Mutating a nanobody against a DUF4160 protein

The target was a DUF4160 domain-containing protein from the Bacteroidota/Chlorobiota group, and the binder was a 121-residue nanobody.

Target sequence: MPTVFEILGYRFFFYSNESNEPIHVHVEKGDAEAKIWMNPILEQYAYGFKSRERKEIIKLAKENSDKIIKSWNEHFKK

Starting nanobody: QVQLQESGGGLEQPGGSLRLSCATSGVDFDDILPGWYRQAPGKQRELVATFTSGDVVIYADFVEGRFTISRDNAKNTVYLQMNGLRPEDTAVYYCHAIDIKGRRGRRPEYWGQGTQVTVSS

Predicted structure:
Amino acid sequence: MPTVFEILGYRFFFYSNESNEPIHVHVEKGDAEAKIWMNPILEQYAYGFKSRERKEIIKLAKENSDKIIKSWNEHFKK
Amino acid sequence: QVQLQESGGGLEQPGGSLRLSCATSGVDFDDILPGWYRQAPGKQRELVATFTSGDVVIYADFVEGRFTISRDNAKNTVYLQMNGLRPEDTAVYYCHAIDIKGRRGRRPEYWGQGTQVTVSS
């Protein structure tokens, strides 16, 4: 499970080599977890995060979208 | 075994309508987030509409208010009402579900086999 980056205790990472899903990133902090689509940037689910944290995660995904997309393409694109 | 069975695809004219259905079995319908995706030949699979956590429904921008996702919990079925169909809506439409039961970890995801929608004049 490669980490894309970690900021403010949030770990942004990918799970599997599934190539049939639209581009997305997973986020975890402690027991909390989320799945965020990247095109467009949308919260699929978020569990265990407070409302402030959910907004912060979306903001971080937007601010780091180029890095996330680049890492996705390097990991899954052949 | 979890099964997602799509139906309701077919051939339609521009401006026409179709209603897609996805019957689910092998999973508690209250424990999933269902959605619809599509894939045209030579393109990547893309989101059409999905239920999300917190009772929010999300639509892709290209939907432009023409499609509506809904569900009938009594029938364990999710629907996609497609109105104002255009040739660019031609694709295989896939039912998708995320199992949200449990505390954490990688959540199981399921895909149907797809139903063909073809829009031509």

The target's site lay mainly on strands carrying E33, K35, W37 and the stretch from L42 to Y47, bordered by loops and a helix. Numbering is sequential along each chain, without an antibody scheme. All structures and outcomes here are computer predictions of binding, with nothing measured. Each variant was built on and compared with the best design so far, called the baseline. Mutations always refer to the nanobody.

1. I98->R, R104->L and R107->I, all in CDR3, were together predicted to be strongly deleterious. I98 had rested against target Q44 and Y45, while R104 and R107 had formed salt bridges with target D31 and E33. The variant could not be placed reliably, and no single mutation could be blamed.

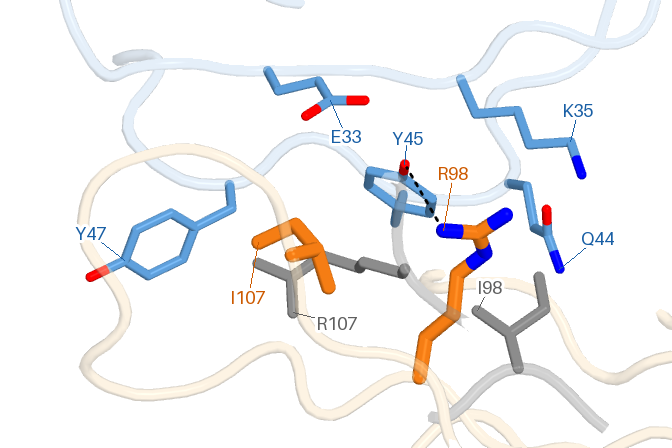
I98->R and R107->I near target E33, K35, Q44, Y45 and Y47, with old side chains gray, new ones orange and target residues blue. Dashes in these pictures mark polar contacts in a single prediction; some don't hold up in repeat predictions, and the text doesn't count them.

2. For T50->I and F51->I in CDR2, combined with I98->F, the predicted effect was strongly negative. T50 had only grazed target Q44, to which the F51 backbone had hydrogen-bonded. The new binding mode was uncertain, though a ring at 98 may have been too bulky.

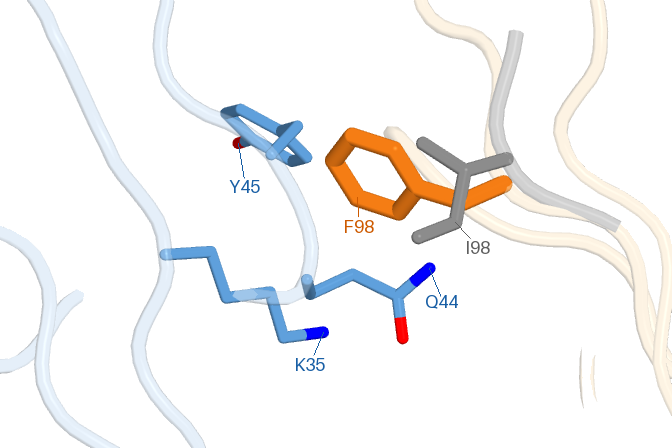
I98->F, overlaid on the earlier pose, with target K35, Q44 and Y45.

3. L33->Q in CDR1, T50->H and R107->H also had a strongly negative predicted effect, with no dependable pose. L33 and T50 had been marginal contacts, whereas R107 had paired with target E33 and lain against Y45 and Y47.

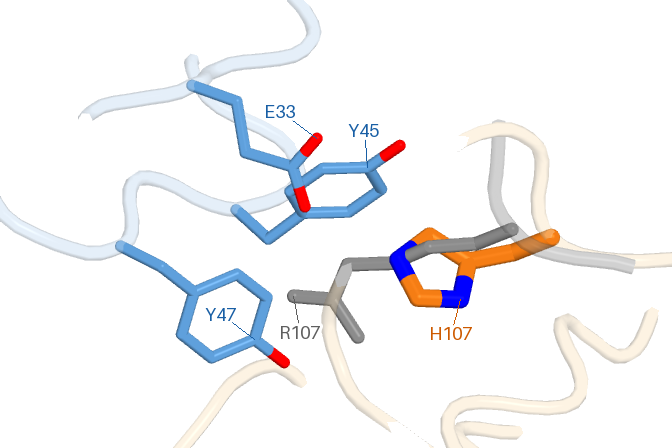
R107->H beside target E33, Y45 and Y47.

4. T52->V in CDR2 was predicted to be deleterious. Threonine had contacted target Q44, and valine left the pose unresolved. Since the two are similar in shape, the hydroxyl probably mattered.

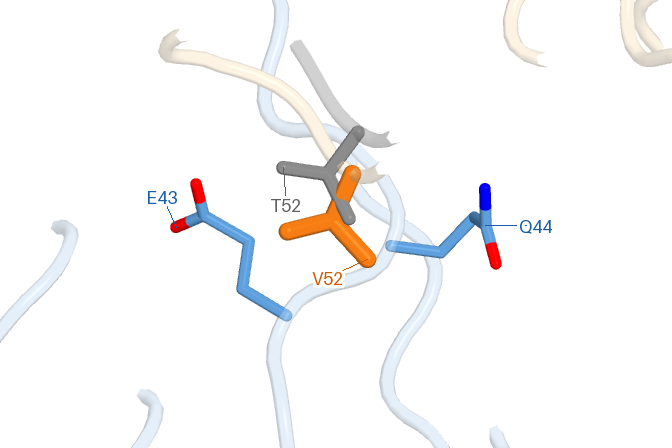
T52->V beside target E43 and Q44.

5. G54->R in CDR2 with G102->E in CDR3 was predicted to be beneficial, and both entered the baseline. Neither glycine had made a lasting contact, nor did E102. The new arginine lay against the target's own R54, on the helix. That added contact may have outweighed the repulsion between like charges, but neither mutation was tested alone.

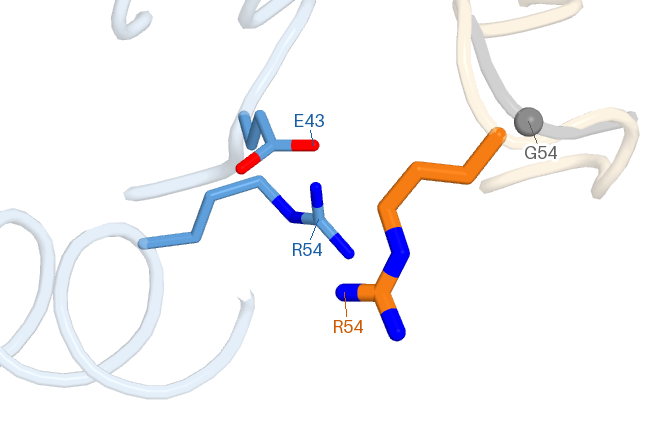
G54->R with target E43 and R54.

6. R103->K in CDR3 was predicted to be neutral and was not kept. The arginine had no persistent partner, while lysine formed a salt bridge with target E33. However, nanobody R106 now approached the similarly charged target K35, perhaps cancelling the gain.

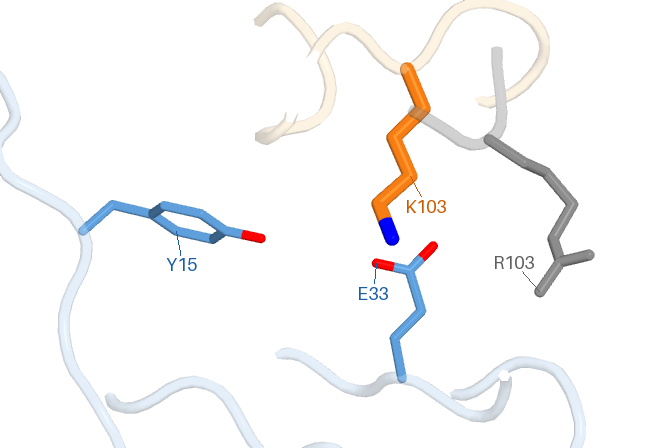
R103->K near target Y15 and E33, with the old binder overlaid on the new pose.

7. S53->D and I58->F in CDR2, with R107->L, had a positive predicted effect and became the baseline. D53 kept serine's hydrogen bonds to the target backbone at Q44 and A46 and added a salt bridge to target R54, despite lying near acidic E43. F58 extended a hydrophobic contact with target L42 to P22 and W37. L107 gave up the salt bridge to target E33 but still met Y45 and Y47, suggesting that nonpolar bulk sufficed there. The pose also shifted, and the individual contributions could not be separated.

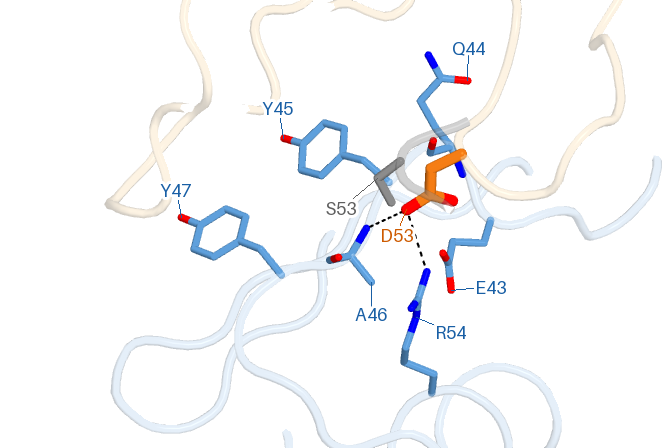
S53->D among target E43, Q44, Y45, A46, Y47 and R54.

8. D53->L was predicted to be deleterious. Leucine preserved the backbone pairing with target Q44 and the contact with Y45, but lost the hydrogen bond to A46 and the salt bridge to target R54. A hydrophobic side chain apparently could not replace these polar links.

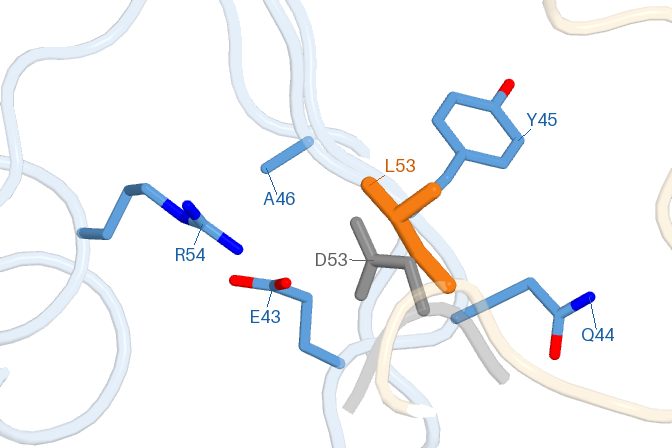
D53->L among target E43 to A46 and R54.

9. For D53->K, the predicted effect was negative. Lysine put a positive charge near target R54, the pose moved, and aspartate's hydrogen bonds to target Q44 and A46 disappeared. Together with the leucine result, this suggested a preference for a short polar residue.

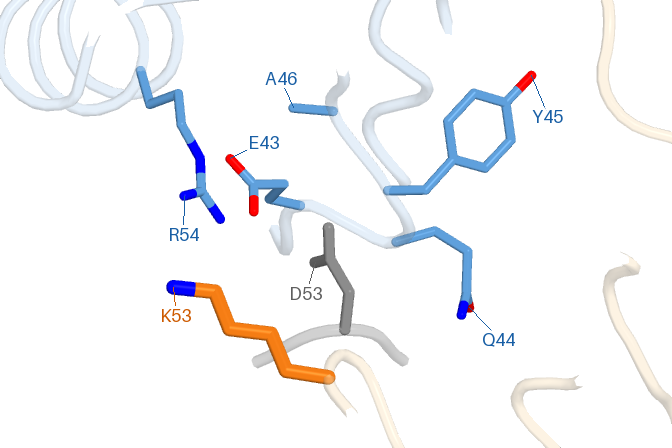
D53->K among target E43 to A46 and R54.

10. T50->F was predicted to be deleterious. In this baseline, threonine had touched target W37 and hydrogen-bonded to target Q44. Phenylalanine contacted both, plus L42, but could not form that bond, and framework hydrogen bonds to target N20 and E21 were also lost. Extra hydrophobic contact seemed a poor exchange.

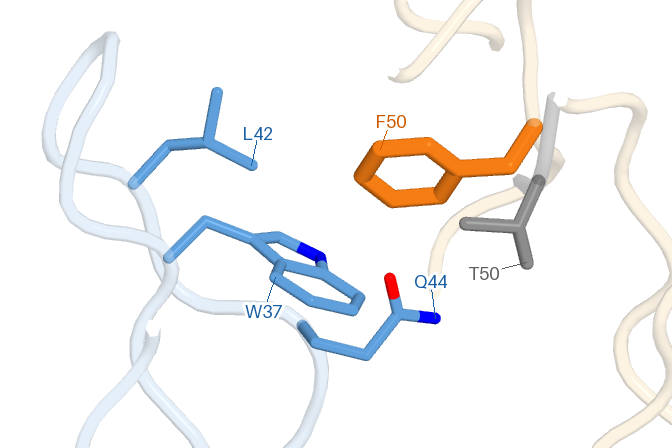
T50->F with target W37, L42 and Q44.

11. V56->G in CDR2 was predicted to be beneficial and joined the baseline. Valine had leaned on target L42, whereas glycine made no lasting contact. The nanobody shifted, trading framework hydrogen bonds to target N20 and E21 for one between its R45 and the N20 backbone, while its Y37 returned to target P22 and W37. Glycine may have let CDR2 settle better, although the contacts alone did not explain the gain.

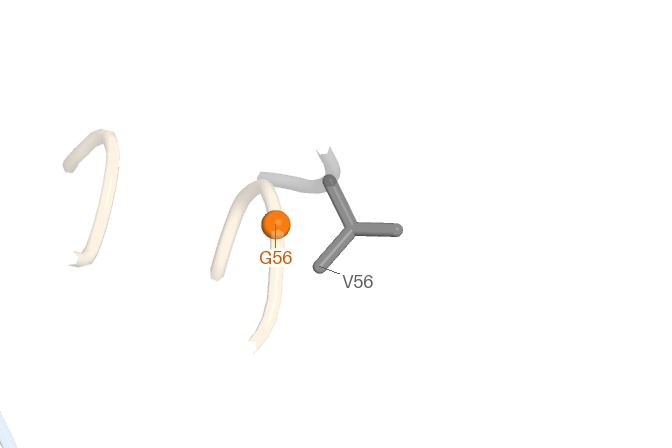
V56->G, with the old binder overlaid on the new pose and no target residue near enough to draw.

12. R103->K, R106->T and E109->L in CDR3 had a strongly negative predicted effect. R103 had by now been resting on target Y47, R106 had met Y15, and E109 had formed a salt bridge with K35. No reliable pose emerged. Because R103->K had been neutral on an earlier baseline, the other two mutations were the likelier causes.

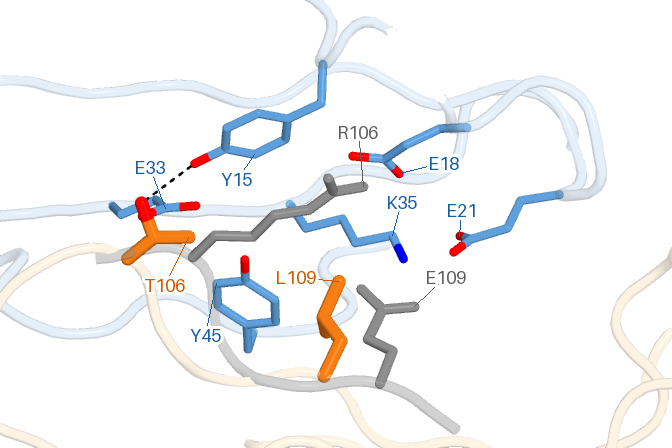
R106->T and E109->L near target Y15, E18, E21, E33, K35 and Y45.

13. I98->L was predicted to be strongly deleterious. Leucine retained isoleucine's contact with target Y45 but lost Q44, and the backbone hydrogen bonds from nanobody F51 and D53 to target Q44 vanished too. Isoleucine's branching close to the backbone probably helped seat the target strand against CDR2.

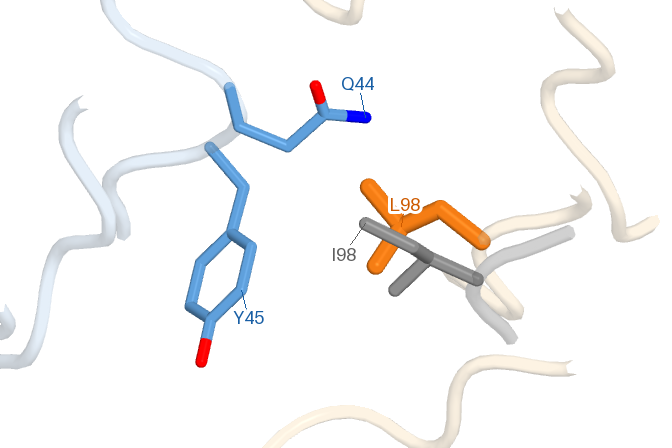
I98->L beside target Q44 and Y45.

14. With L33->V, the predicted effect was negative. Leucine had only brushed target Q44 and Y45, and the shorter valine made no stable contact. Nanobody L107 gained a backbone hydrogen bond to target Y45, but those from F51 and D53 to target Q44 were again lost. L33 therefore seemed to support the interface indirectly.

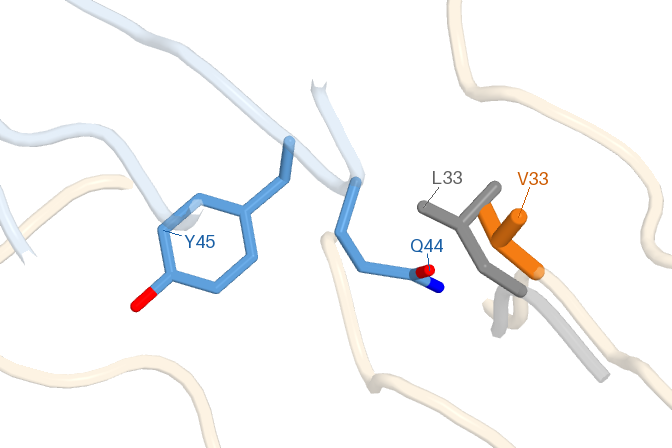
L33->V near target Q44 and Y45.

15. L33->H, F51->V and L107->F were jointly predicted to be strongly deleterious. H33 lost leucine's light contacts, and the backbone hydrogen bond from nanobody G105 to target Y47 disappeared. Yet V51 still bonded to target Q44, and F107 still met Y45 and Y47, so the contacts only partly explained the large drop.

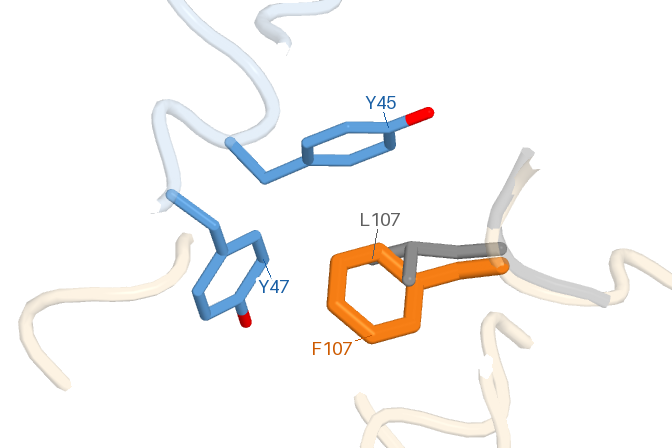
L107->F against target Y45 and Y47.

16. R106->G alone had a strongly negative predicted effect. The side-chain contact with target Y15 was lost, as were hydrogen bonds from nanobody R45 and R54 to the target backbone. New backbone bonds to target E33 and Y15, and a restored salt bridge from D53 to target R54, did not compensate. Arginine's long side chain plausibly anchored CDR3 against the tyrosine ring.

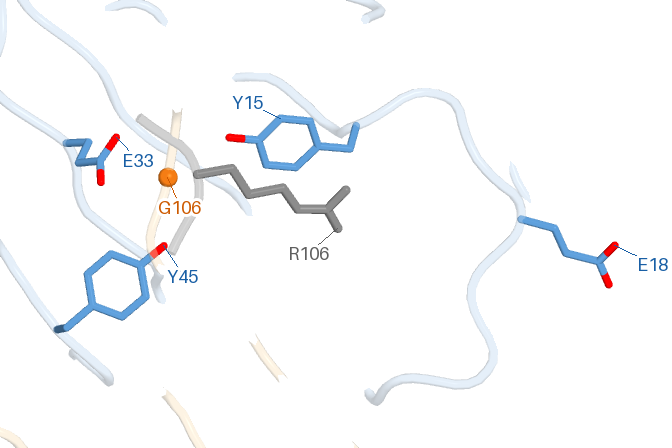
R106->G near target Y15, E18, E33 and Y45.

17. D53->N, I98->W and R106->H were predicted to be strongly deleterious. N53 kept the backbone pairing with target Q44 and hydrogen-bonded to E43, but lost the bond to A46. W98 still contacted target Q44 and Y45, while H106 only skimmed Y15, and the pose shifted. Positions 98 and 106 had each been sensitive alone, so this said little about asparagine at 53.

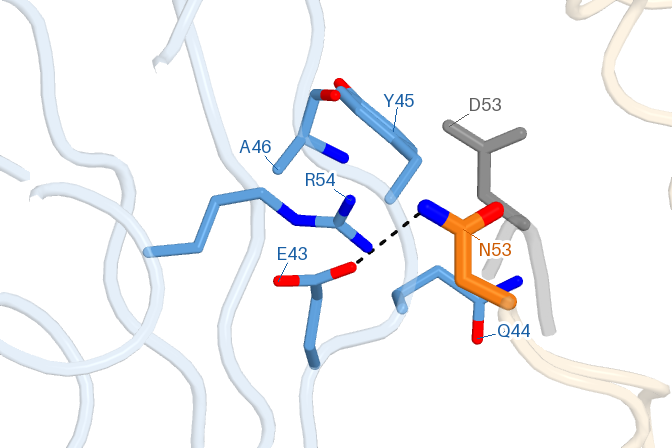
D53->N among target E43 to A46 and R54.

The best design was variant 11, carrying S53->D, G54->R, V56->G, I58->F, G102->E and R107->L. Its interface was modelled with confidence, and it was predicted to bind far better than the starting nanobody.

Final nanobody: QVQLQESGGGLEQPGGSLRLSCATSGVDFDDILPGWYRQAPGKQRELVATFTDRDGVFYADFVEGRFTISRDNAKNTVYLQMNGLRPEDTAVYYCHAIDIKERRGRLPEYWGQGTQVTVSS

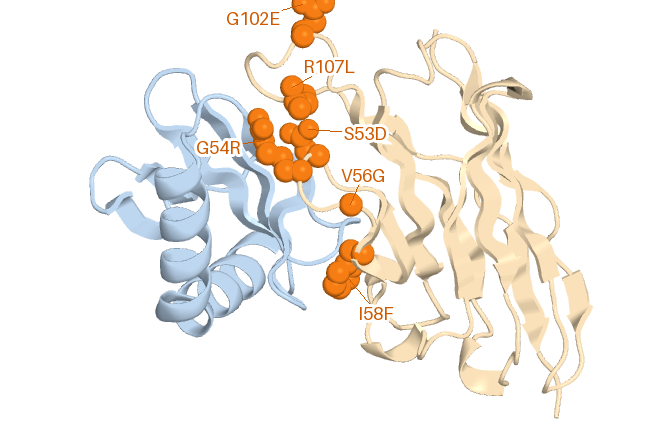
The final complex, with the target pale blue, the nanobody pale orange and the changed side chains as orange spheres.

Overall, the predictions favored a binder that hydrogen-bonded to the target strand around Q44 and A46 through nanobody positions 51, 53 and 54, apparently supported by I98 and L33. In CDR2, they preferred threonine at 50 and 52, a short polar residue such as aspartate at 53, and glycine at 56. Arginine at 54 and phenylalanine at 58, the latter finally against target P40 and L42, belonged to favorable combinations. The target's aromatic residues were best covered by long or hydrophobic side chains, with R106 on Y15, L107 on Y45 and Y47, and framework Y37 on W37. An acidic residue at 109 complemented target K35.

The predictions disfavored leucine or lysine at 53, a bulky ring at 50, removal of the side chain at 106, and even conservative swaps at 33, 52 and 98. New contacts were no guarantee of a predicted gain, and single mutations that broke the backbone pairing with target Q44 consistently fared worse.